# Mutating a minibinder against the anti-sigma F factor antagonist

The target is the anti-sigma F factor antagonist from Clostridiaceae.

Target sequence: MRIHFETIYNNLVIKLNGELDHHTAEEIRDEIDKEIDNNNVKNIIFDLEDMHFMDSSGIGVVIGRYKKVQKLGGQAAVINMNNRVERIFKMSGLFNIVKKFENKKEALERL

Starting binder sequence: SKKETKEEIKEIKAFRKILKKFIKEDAEDEDDEEFIKELKKILKNQDKLLEKLKKLDDDSVEDVLDEFDEDNQ

Computed backbone of the complex, before any changes:
């Protein structure tokens, strides 16, 4: 299973396992949108512990989900990045709109 | 290295295309004004990042990326 969801209060934790690229982006986007729409979600937290690869299509998925929760008055966060994925976030400028936390506990406390 | 820096610049340009696509598609929607403003700020900061990377002649790419991240706090 590539995506695991966990709702804690009105925070949706989105655990992504594997690759977020042009082959997978559309399905991952659609599944996240369904989960947000079907629950009382305000904030989203991307858990990237098991993320092996992300490209520009993946950046688009993250930006689009930020836009979606911003309209709900919420925030987007990311946790558990490895150095390779963190470099992508730095180069893409995503930390301007997505908050970085060290772990789920910190994210839940600070969001 | 100059090869590593050239690859980083290429990647940043690809990310910029994604940002510009969002800006173009959402430009007419008043509800998206704050989102568009944030993306335009990212593009401005990437201009600074690209200028620094184009001037590098050593293995300082990670230092430039760290400085860029700090500037966005």
């Amino acid at each position: 299973m590539r995506i695991h969801f966990e709702t804690i209060y009105n925070n949706l934790v989105i655990k992504l396992n594997g690759e977020l690229d042009h082959h997978t982006a559309e399905e991952i986007r659609d599944e996240i949108d369904k989960e947000i729409d079907n629950n009382n979600v305000k904030n989203i937290i991307f858990d990237l512990e098991d993320m092996h690869f992300m490209d520009s299509s993946g950046i688009g998925v993250v930006i689009g989900r930020y836009k979606k929760v911003q309209k709900l008055g919420g925030q987007a966060a990311v946790i558990n990045m490895n150095n390779r994925v963190e470099r992508i976030f730095k180069m893409s400028g995503l930390f301007n709109i997505v908050k970085k936390f060290e772990n789920k506990k910190e994210a839940l406390e600070r969001l | 290295s100059k090869k590593e820096t050239k690859e980083e610049i290429k990647e940043i340009k690809a990310f910029r295309k994604i940002l510009k696509k969002f800006i173009k598609e959402d430009a007419e929607d008043e509800d998206d004004e704050e989102f568009i403003k944030e993306l335009k700020k990212i593009l401005k900061n990437q201009d600074k990042l690209l200028e620094k990377l184009k001037k590098l002649d050593d293995d300082s790419v990670e230092d430039v990326l760290d400085e860029f991240d700090e500037d966005n706090q």

All structures and binding effects described here are computed, and only experiments could confirm them.

1. Mutating Glu38 to Gln, in the binder's second helix, is predicted to leave binding about the same. Glutamate hydrogen bonds to target Tyr66 and Gln70 while resting against Tyr66 and Ile97, and glutamine does likewise. The amide has nearly the shape of the acid, so a negative charge seems unnecessary here. The starting binder remains the parent sequence, on which the next design is built.

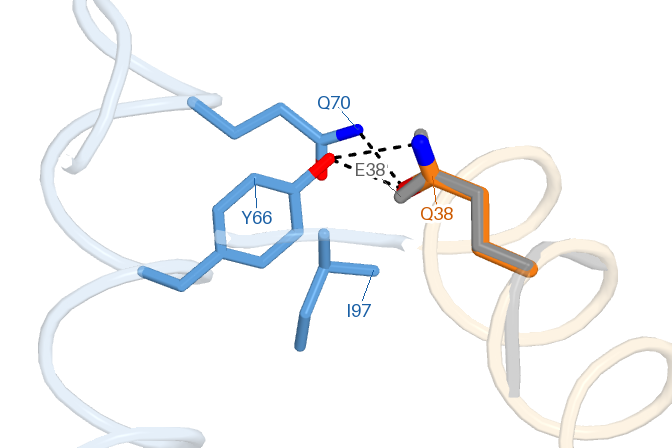
Glu38 to Gln beside target Tyr66, Gln70 and Ile97, with the old side chain gray, the new one orange and target residues blue. Throughout, dashed lines are the polar contacts of just the one model drawn; the text counts only contacts that most of the models share.

2. Ile42 to His, in helix 2, is computed to be strongly unfavorable. Isoleucine lies against target Gly93 and Asn96, whereas the histidine design cannot be placed reliably on the target, leaving no new contacts to inspect. A plausible inference is that a polar ring fits poorly where an aliphatic group approaches the target so closely. The mutation is discarded.

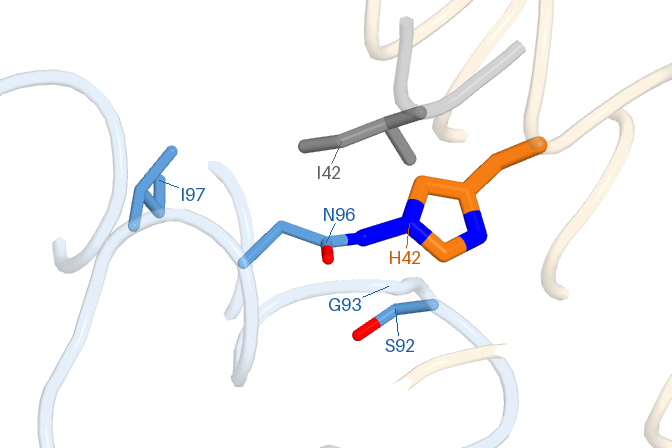
Ile42 to His, with target Ser92, Gly93, Asn96 and Ile97.

3. Together, Asp26 to Tyr in helix 1 and Asn45 to Tyr in helix 2 are predicted to improve binding. Position 26 trades a salt bridge with target Lys67 for packing against that lysine. Asn45 only grazes target Asn96, but Tyr45 covers target Gly93 and hydrogen bonds to the backbone of Lys90. Elsewhere, binder Ile42, Leu49 and Glu62 pick up target Ile97, Met91 and Arg87, respectively, while binder Gln46 loses its hydrogen bond to the Met91 backbone. Broader packing may explain the gain, though neither tyrosine can be credited alone. Both enter the parent sequence.

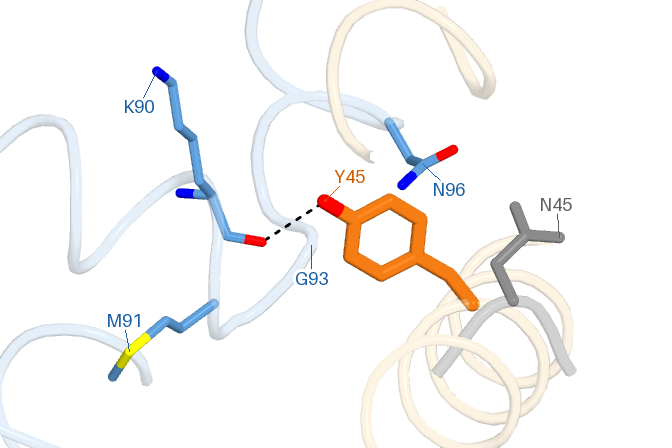
Asn45 to Tyr, with target Lys90, Met91, Gly93 and Asn96.

4. Pairing Glu38 to Gln with Asn72 to Glu, near the end of helix 3, is computed to be neutral. Here Gln38 still leans on target Tyr66, but lacks the glutamate's hydrogen bonds and its contact with Ile97. Position 72 goes from brushing target Asn96 to having no persistent partner. The lost interactions appear to count for little, and the parent sequence stays as it is.

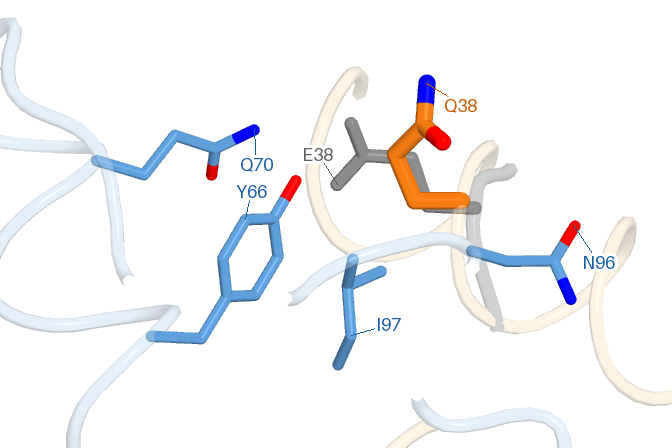
Glu38 to Gln, shown with target Tyr66, Gln70, Asn96 and Ile97.

5. A design combining Glu38 to His with Asp66 to Gln, in helix 3, shows little change in predicted binding. His38 retains a hydrogen bond to target Tyr66 and contact with Ile97, but lets go of Gln70. Binder Gln66 only skims target Lys90, where the aspartate forms a salt bridge, and binder Leu19 gains contact with target Ile63. The losses may be minor or offset by this packing. Neither mutation is kept.

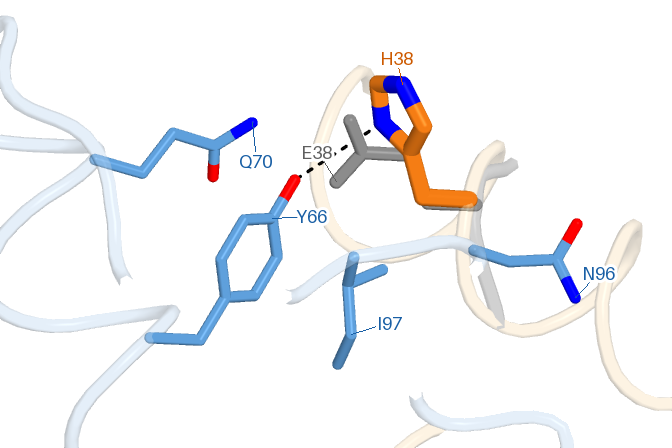
Glu38 to His, shown with target Tyr66, Gln70, Asn96 and Ile97.

6. On its own, Asp66 to Asn is computed to be neutral. The salt bridge to target Lys90 becomes a hydrogen bond from an uncharged side chain of similar size. Surface salt bridges often yield little net energy because both charges must shed water to pair, which could explain the tolerance. The parent sequence retains Asp66.

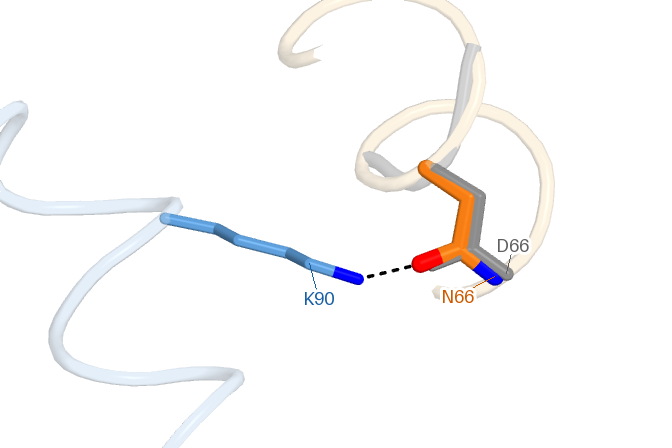
Asp66 to Asn beside target Lys90.

7. Glu62 to Asp and Asp69 to Tyr, both in helix 3, are jointly computed to be favorable. The shorter acid at position 62 preserves the salt bridge to target Arg87. Asp69 touches target Lys90, while Tyr69 reaches both Lys90 and Phe95. Binder Leu19 also gains target Ile63, and binder Leu65 gains Lys90. An aromatic ring suits a surface made of phenylalanine and a lysine's hydrocarbon stem, so it offers a likely explanation, although this design does not separate the mutations. Both are carried forward.

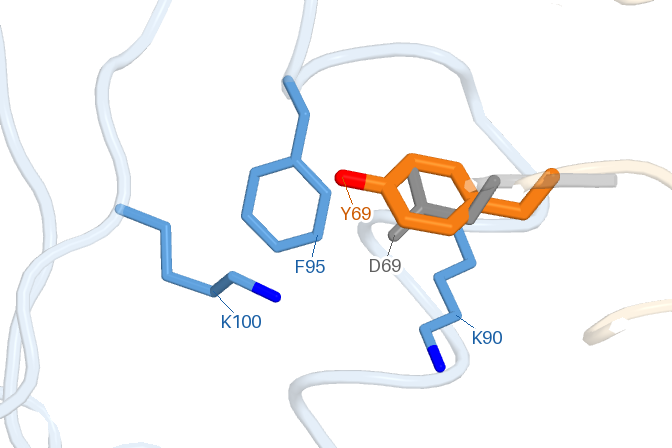
Asp69 to Tyr, with target Lys90, Phe95 and Lys100.

8. In helix 1, Ala14 to Ser with Phe22 to Leu leaves predicted binding essentially unchanged. Either residue at position 14 makes only glancing contact with target Ser56. Phe22 spans target Gly60, Ile63 and Gly64, whereas leucine reaches only Ile63. Glycines leave a flat patch on a helix that a ring can cover, yet a smaller hydrophobic group seems adequate here. The parent sequence is retained.

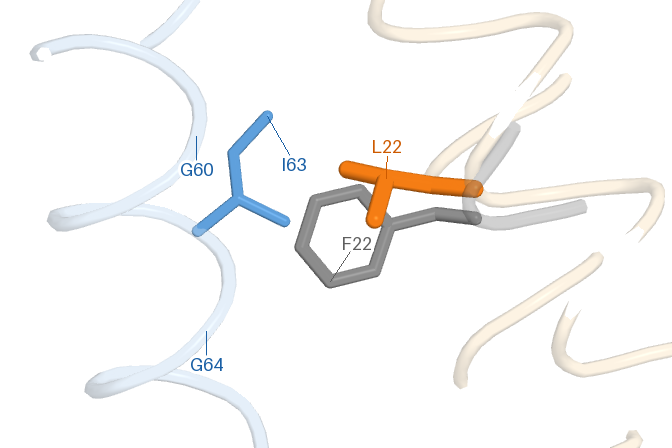
Phe22 to Leu, with target Gly60, Ile63 and Gly64.

9. Phe15 to Arg in helix 1, combined with Leu39 to Val in helix 2, is computed to be neutral. Phe15 nestles among target Ser56, Ile59, Ile88, Met91 and Ser92. Arginine keeps Ile59, Met91 and Ser92 and hydrogen bonds to the Met91 backbone, as binder Gln46 now does too. Position 39 stays marginal to target Ile63, while binder Glu8, Glu11 and Leu19 lose some packing. Arginine's long stem and the new hydrogen bonds may compensate for the missing ring. Neither mutation is adopted.

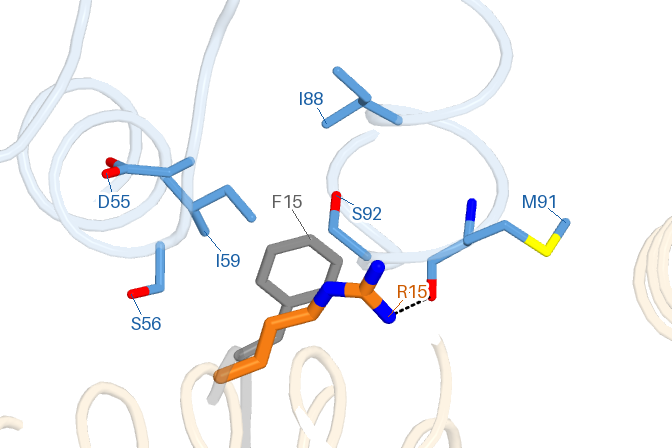
Phe15 to Arg among target Asp55, Ser56, Ile59, Ile88, Met91 and Ser92.

10. The single mutation Glu8 to Ala, in helix 1, is predicted to improve binding. Glutamate lies against target Arg87 and Met91 and forms a salt bridge with the arginine, while alanine scarcely reaches either. Binder Glu11, however, regains the Arg87 salt bridge it has in the starting complex. With binder Asp62 also engaging that arginine, removing an acid may relieve crowding among like charges, and alanine is a good helix former besides. Ala8 joins the parent sequence.

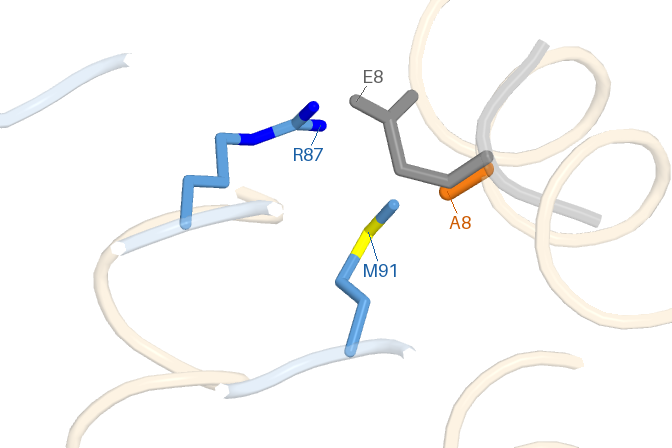
Glu8 to Ala beside target Arg87 and Met91.

11. Applied to this parent sequence, Glu38 to Gln has no appreciable computed effect. Glutamine keeps contact with target Ile97, but leaves Tyr66 and Gln70 and hydrogen bonds to target Asn96 instead. Binder Phe15 also loses touch with target Ile88. This polar patch seems to offer alternative partners of similar worth. Glu38 stays.

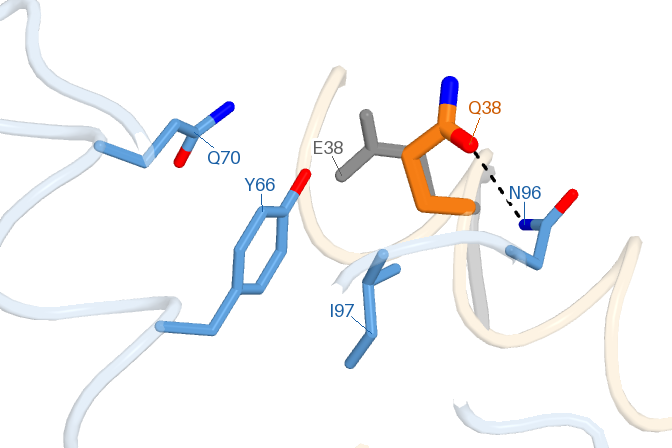
Glu38 to Gln near target Tyr66, Gln70, Asn96 and Ile97.

12. Leu19 to Phe in helix 1 and Leu65 to Val in helix 3 are together predicted to make little difference. The larger Phe19 adds target Ile59 to the existing Ile63 contact. The shorter Val65 keeps target Met91 but no longer reaches Arg87 or Lys90, and binder Glu11 loses its salt bridge to Arg87. A gain on one helix may cancel a loss on the other, or both may be small. The design is set aside.

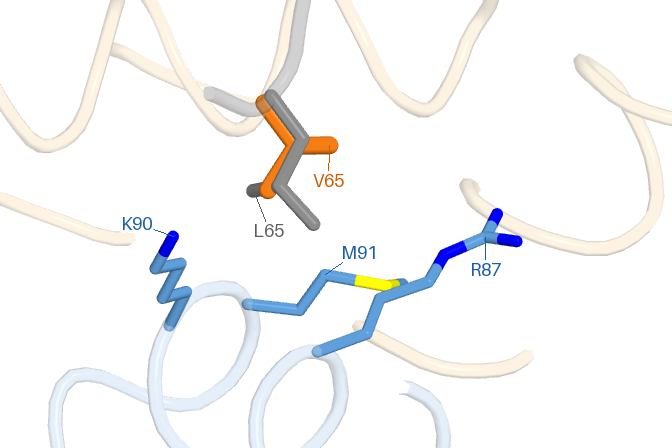
Leu65 to Val, with target Arg87, Lys90 and Met91.

13. Ile18 to Trp and Tyr26 to Glu, both in helix 1, are predicted to impair binding when combined. Ile18 meets target Ser56, and tryptophan extends onward to Gly60 and Ile63. Meanwhile, binder Phe22 loses target Gly60 and Gly64, and binder Glu11 loses its bridge to Arg87. Glu26 replaces ring packing with a salt bridge to target Lys67. The bulky indole may displace its neighbor, or the tyrosine may be missed, and the pair cannot tell us which. Both mutations are dropped.

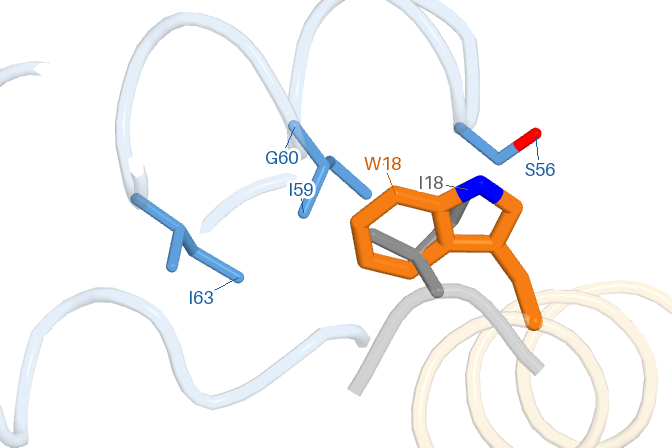
Ile18 to Trp, with target Ser56, Ile59, Gly60 and Ile63.

14. Ile18 to Val, by itself, is computed to be neutral. Valine is one carbon smaller, has the same branching next to the backbone, and still rests on target Ser56. A compact side chain apparently supplies what this contact needs. The parent sequence keeps isoleucine.

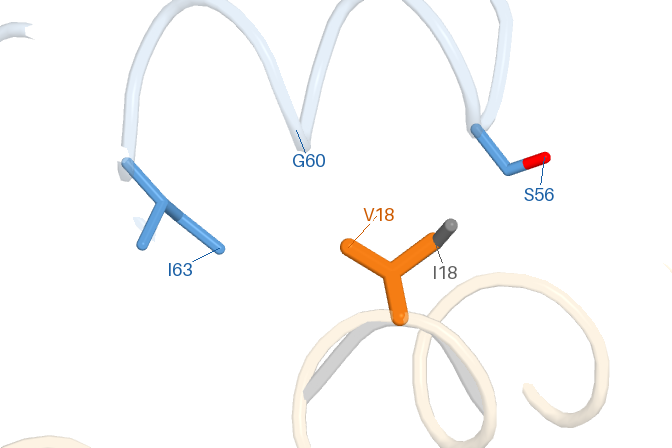
Ile18 to Val, with target Ser56, Gly60 and Ile63.

15. With Asp62 to Glu and Leu65 to Ile in helix 3, predicted binding holds steady. Glu62 maintains the salt bridge to target Arg87 and adds packing against it. Ile65 retains target Met91 but gives up the leucine's contacts with Arg87 and Lys90. Since leucine, valine and isoleucine all reach Met91, that may be the main job of position 65. Neither change is carried forward.

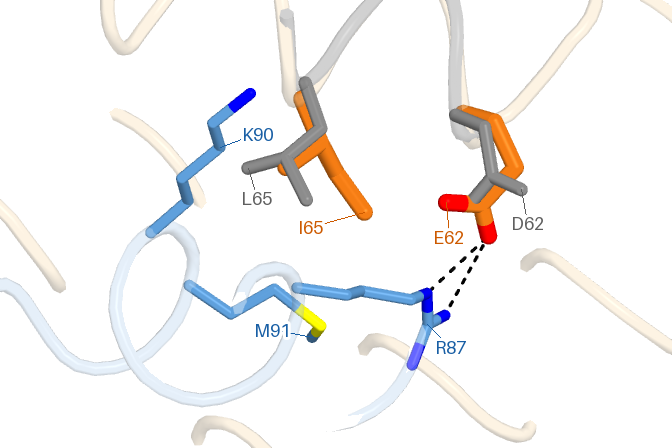
Leu65 to Ile and Asp62 to Glu, with target Arg87, Lys90 and Met91.

16. Asp32 to Gln, in the loop after helix 1, together with Glu38 to Gln, is predicted neither to improve nor to impair binding. Asp32 forms salt bridges with target Lys67 and Lys71, while Gln32 simply lies along Lys67. Gln38 lacks the glutamate's hydrogen bonds and keeps only target Ile97. Binder Leu39 settles against target Ile63, and binder Gln46 loses packing with target Ser92. These charged contacts again look dispensable, and the parent sequence stands.

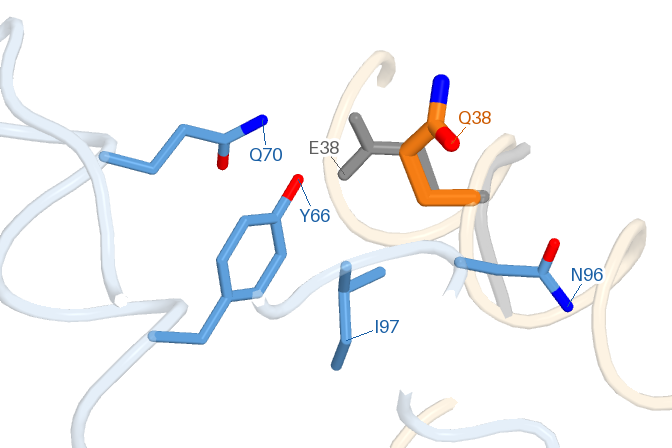
Glu38 to Gln alongside target Tyr66, Gln70, Asn96 and Ile97.

17. Thr5 to Val, early in helix 1, plus Asp62 to Glu is computed to be neutral. Neither residue at position 5 has a lasting contact with the target, and either acid at position 62 pairs with target Arg87. This indifference to length suggests, indirectly, that Tyr69 is the more useful mutation in design 7. The parent sequence is unchanged.

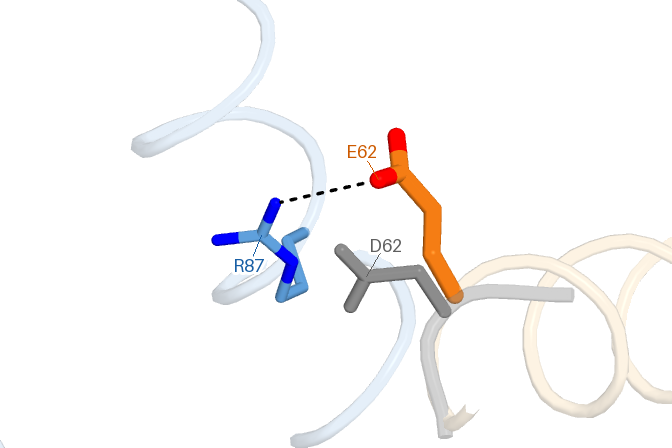
Asp62 to Glu beside target Arg87.

18. Combining Ile18 to Val with Glu34 to Lys, in helix 2, leaves computed binding much as it is. Valine again preserves the contact with target Ser56, and position 34 only brushes target Gln70 with either charge. The reversal is probably tolerated because it lies at the rim, beside an uncharged partner. Neither mutation is retained.

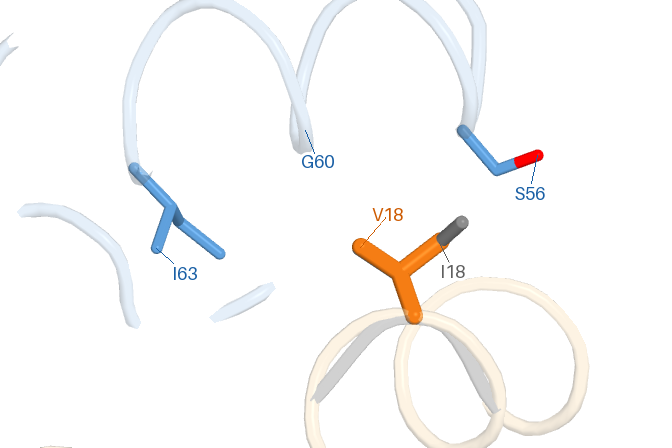
Ile18 to Val near target Ser56, Gly60 and Ile63.

The best design overall is design 10, which carries Glu8 to Ala, Asp26 to Tyr, Asn45 to Tyr, Glu62 to Asp and Asp69 to Tyr. It is predicted to bind far better than the starting binder, and its interface is modelled with confidence.

Final binder sequence: SKKETKEAIKEIKAFRKILKKFIKEYAEDEDDEEFIKELKKILKYQDKLLEKLKKLDDDSVDDVLDEFYEDNQ

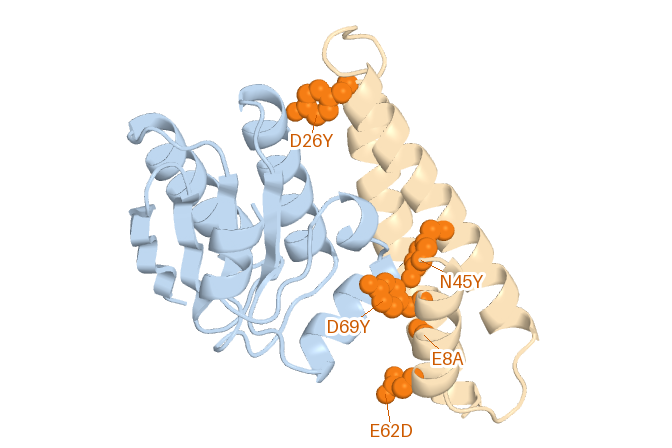
The final complex, with the target pale blue, the binder pale orange and side chains that differ from the start as orange spheres.

The predictions favor a binder that covers the target's nonpolar surface from Ile59 and Ile63 to Met91. Binder Phe15 sits among target Ile59, Ile88 and Met91. Binder Ile12, Leu49 and Leu65 also surround Met91, while binder Leu19, Phe22 and Phe35 cover Ile63. Hydrophobic side chains suit these positions, with some latitude: in paired mutations, positions 19, 22 and 65 accept other sizes or shapes, and position 15 even accepts arginine.

Around that core, the predictions favor tyrosines at binder positions 26, 45 and 69, against target Lys67, Gly93, Lys90 and Phe95, though each arrives with a second mutation. They also favor alanine over glutamate at position 8, leaving target Arg87 to binder Glu11 and either acid at position 62. Binder positions 32, 38 and 66 accept uncharged polar residues, so their charges seem optional.

The clearest thing to avoid is histidine at binder position 42, where the predictions strongly prefer isoleucine against target Gly93, Asn96 and Ile97. They also disfavor tryptophan at position 18 combined with glutamate at 26, preferring a compact isoleucine or valine at 18 with the tyrosine at 26 left in place.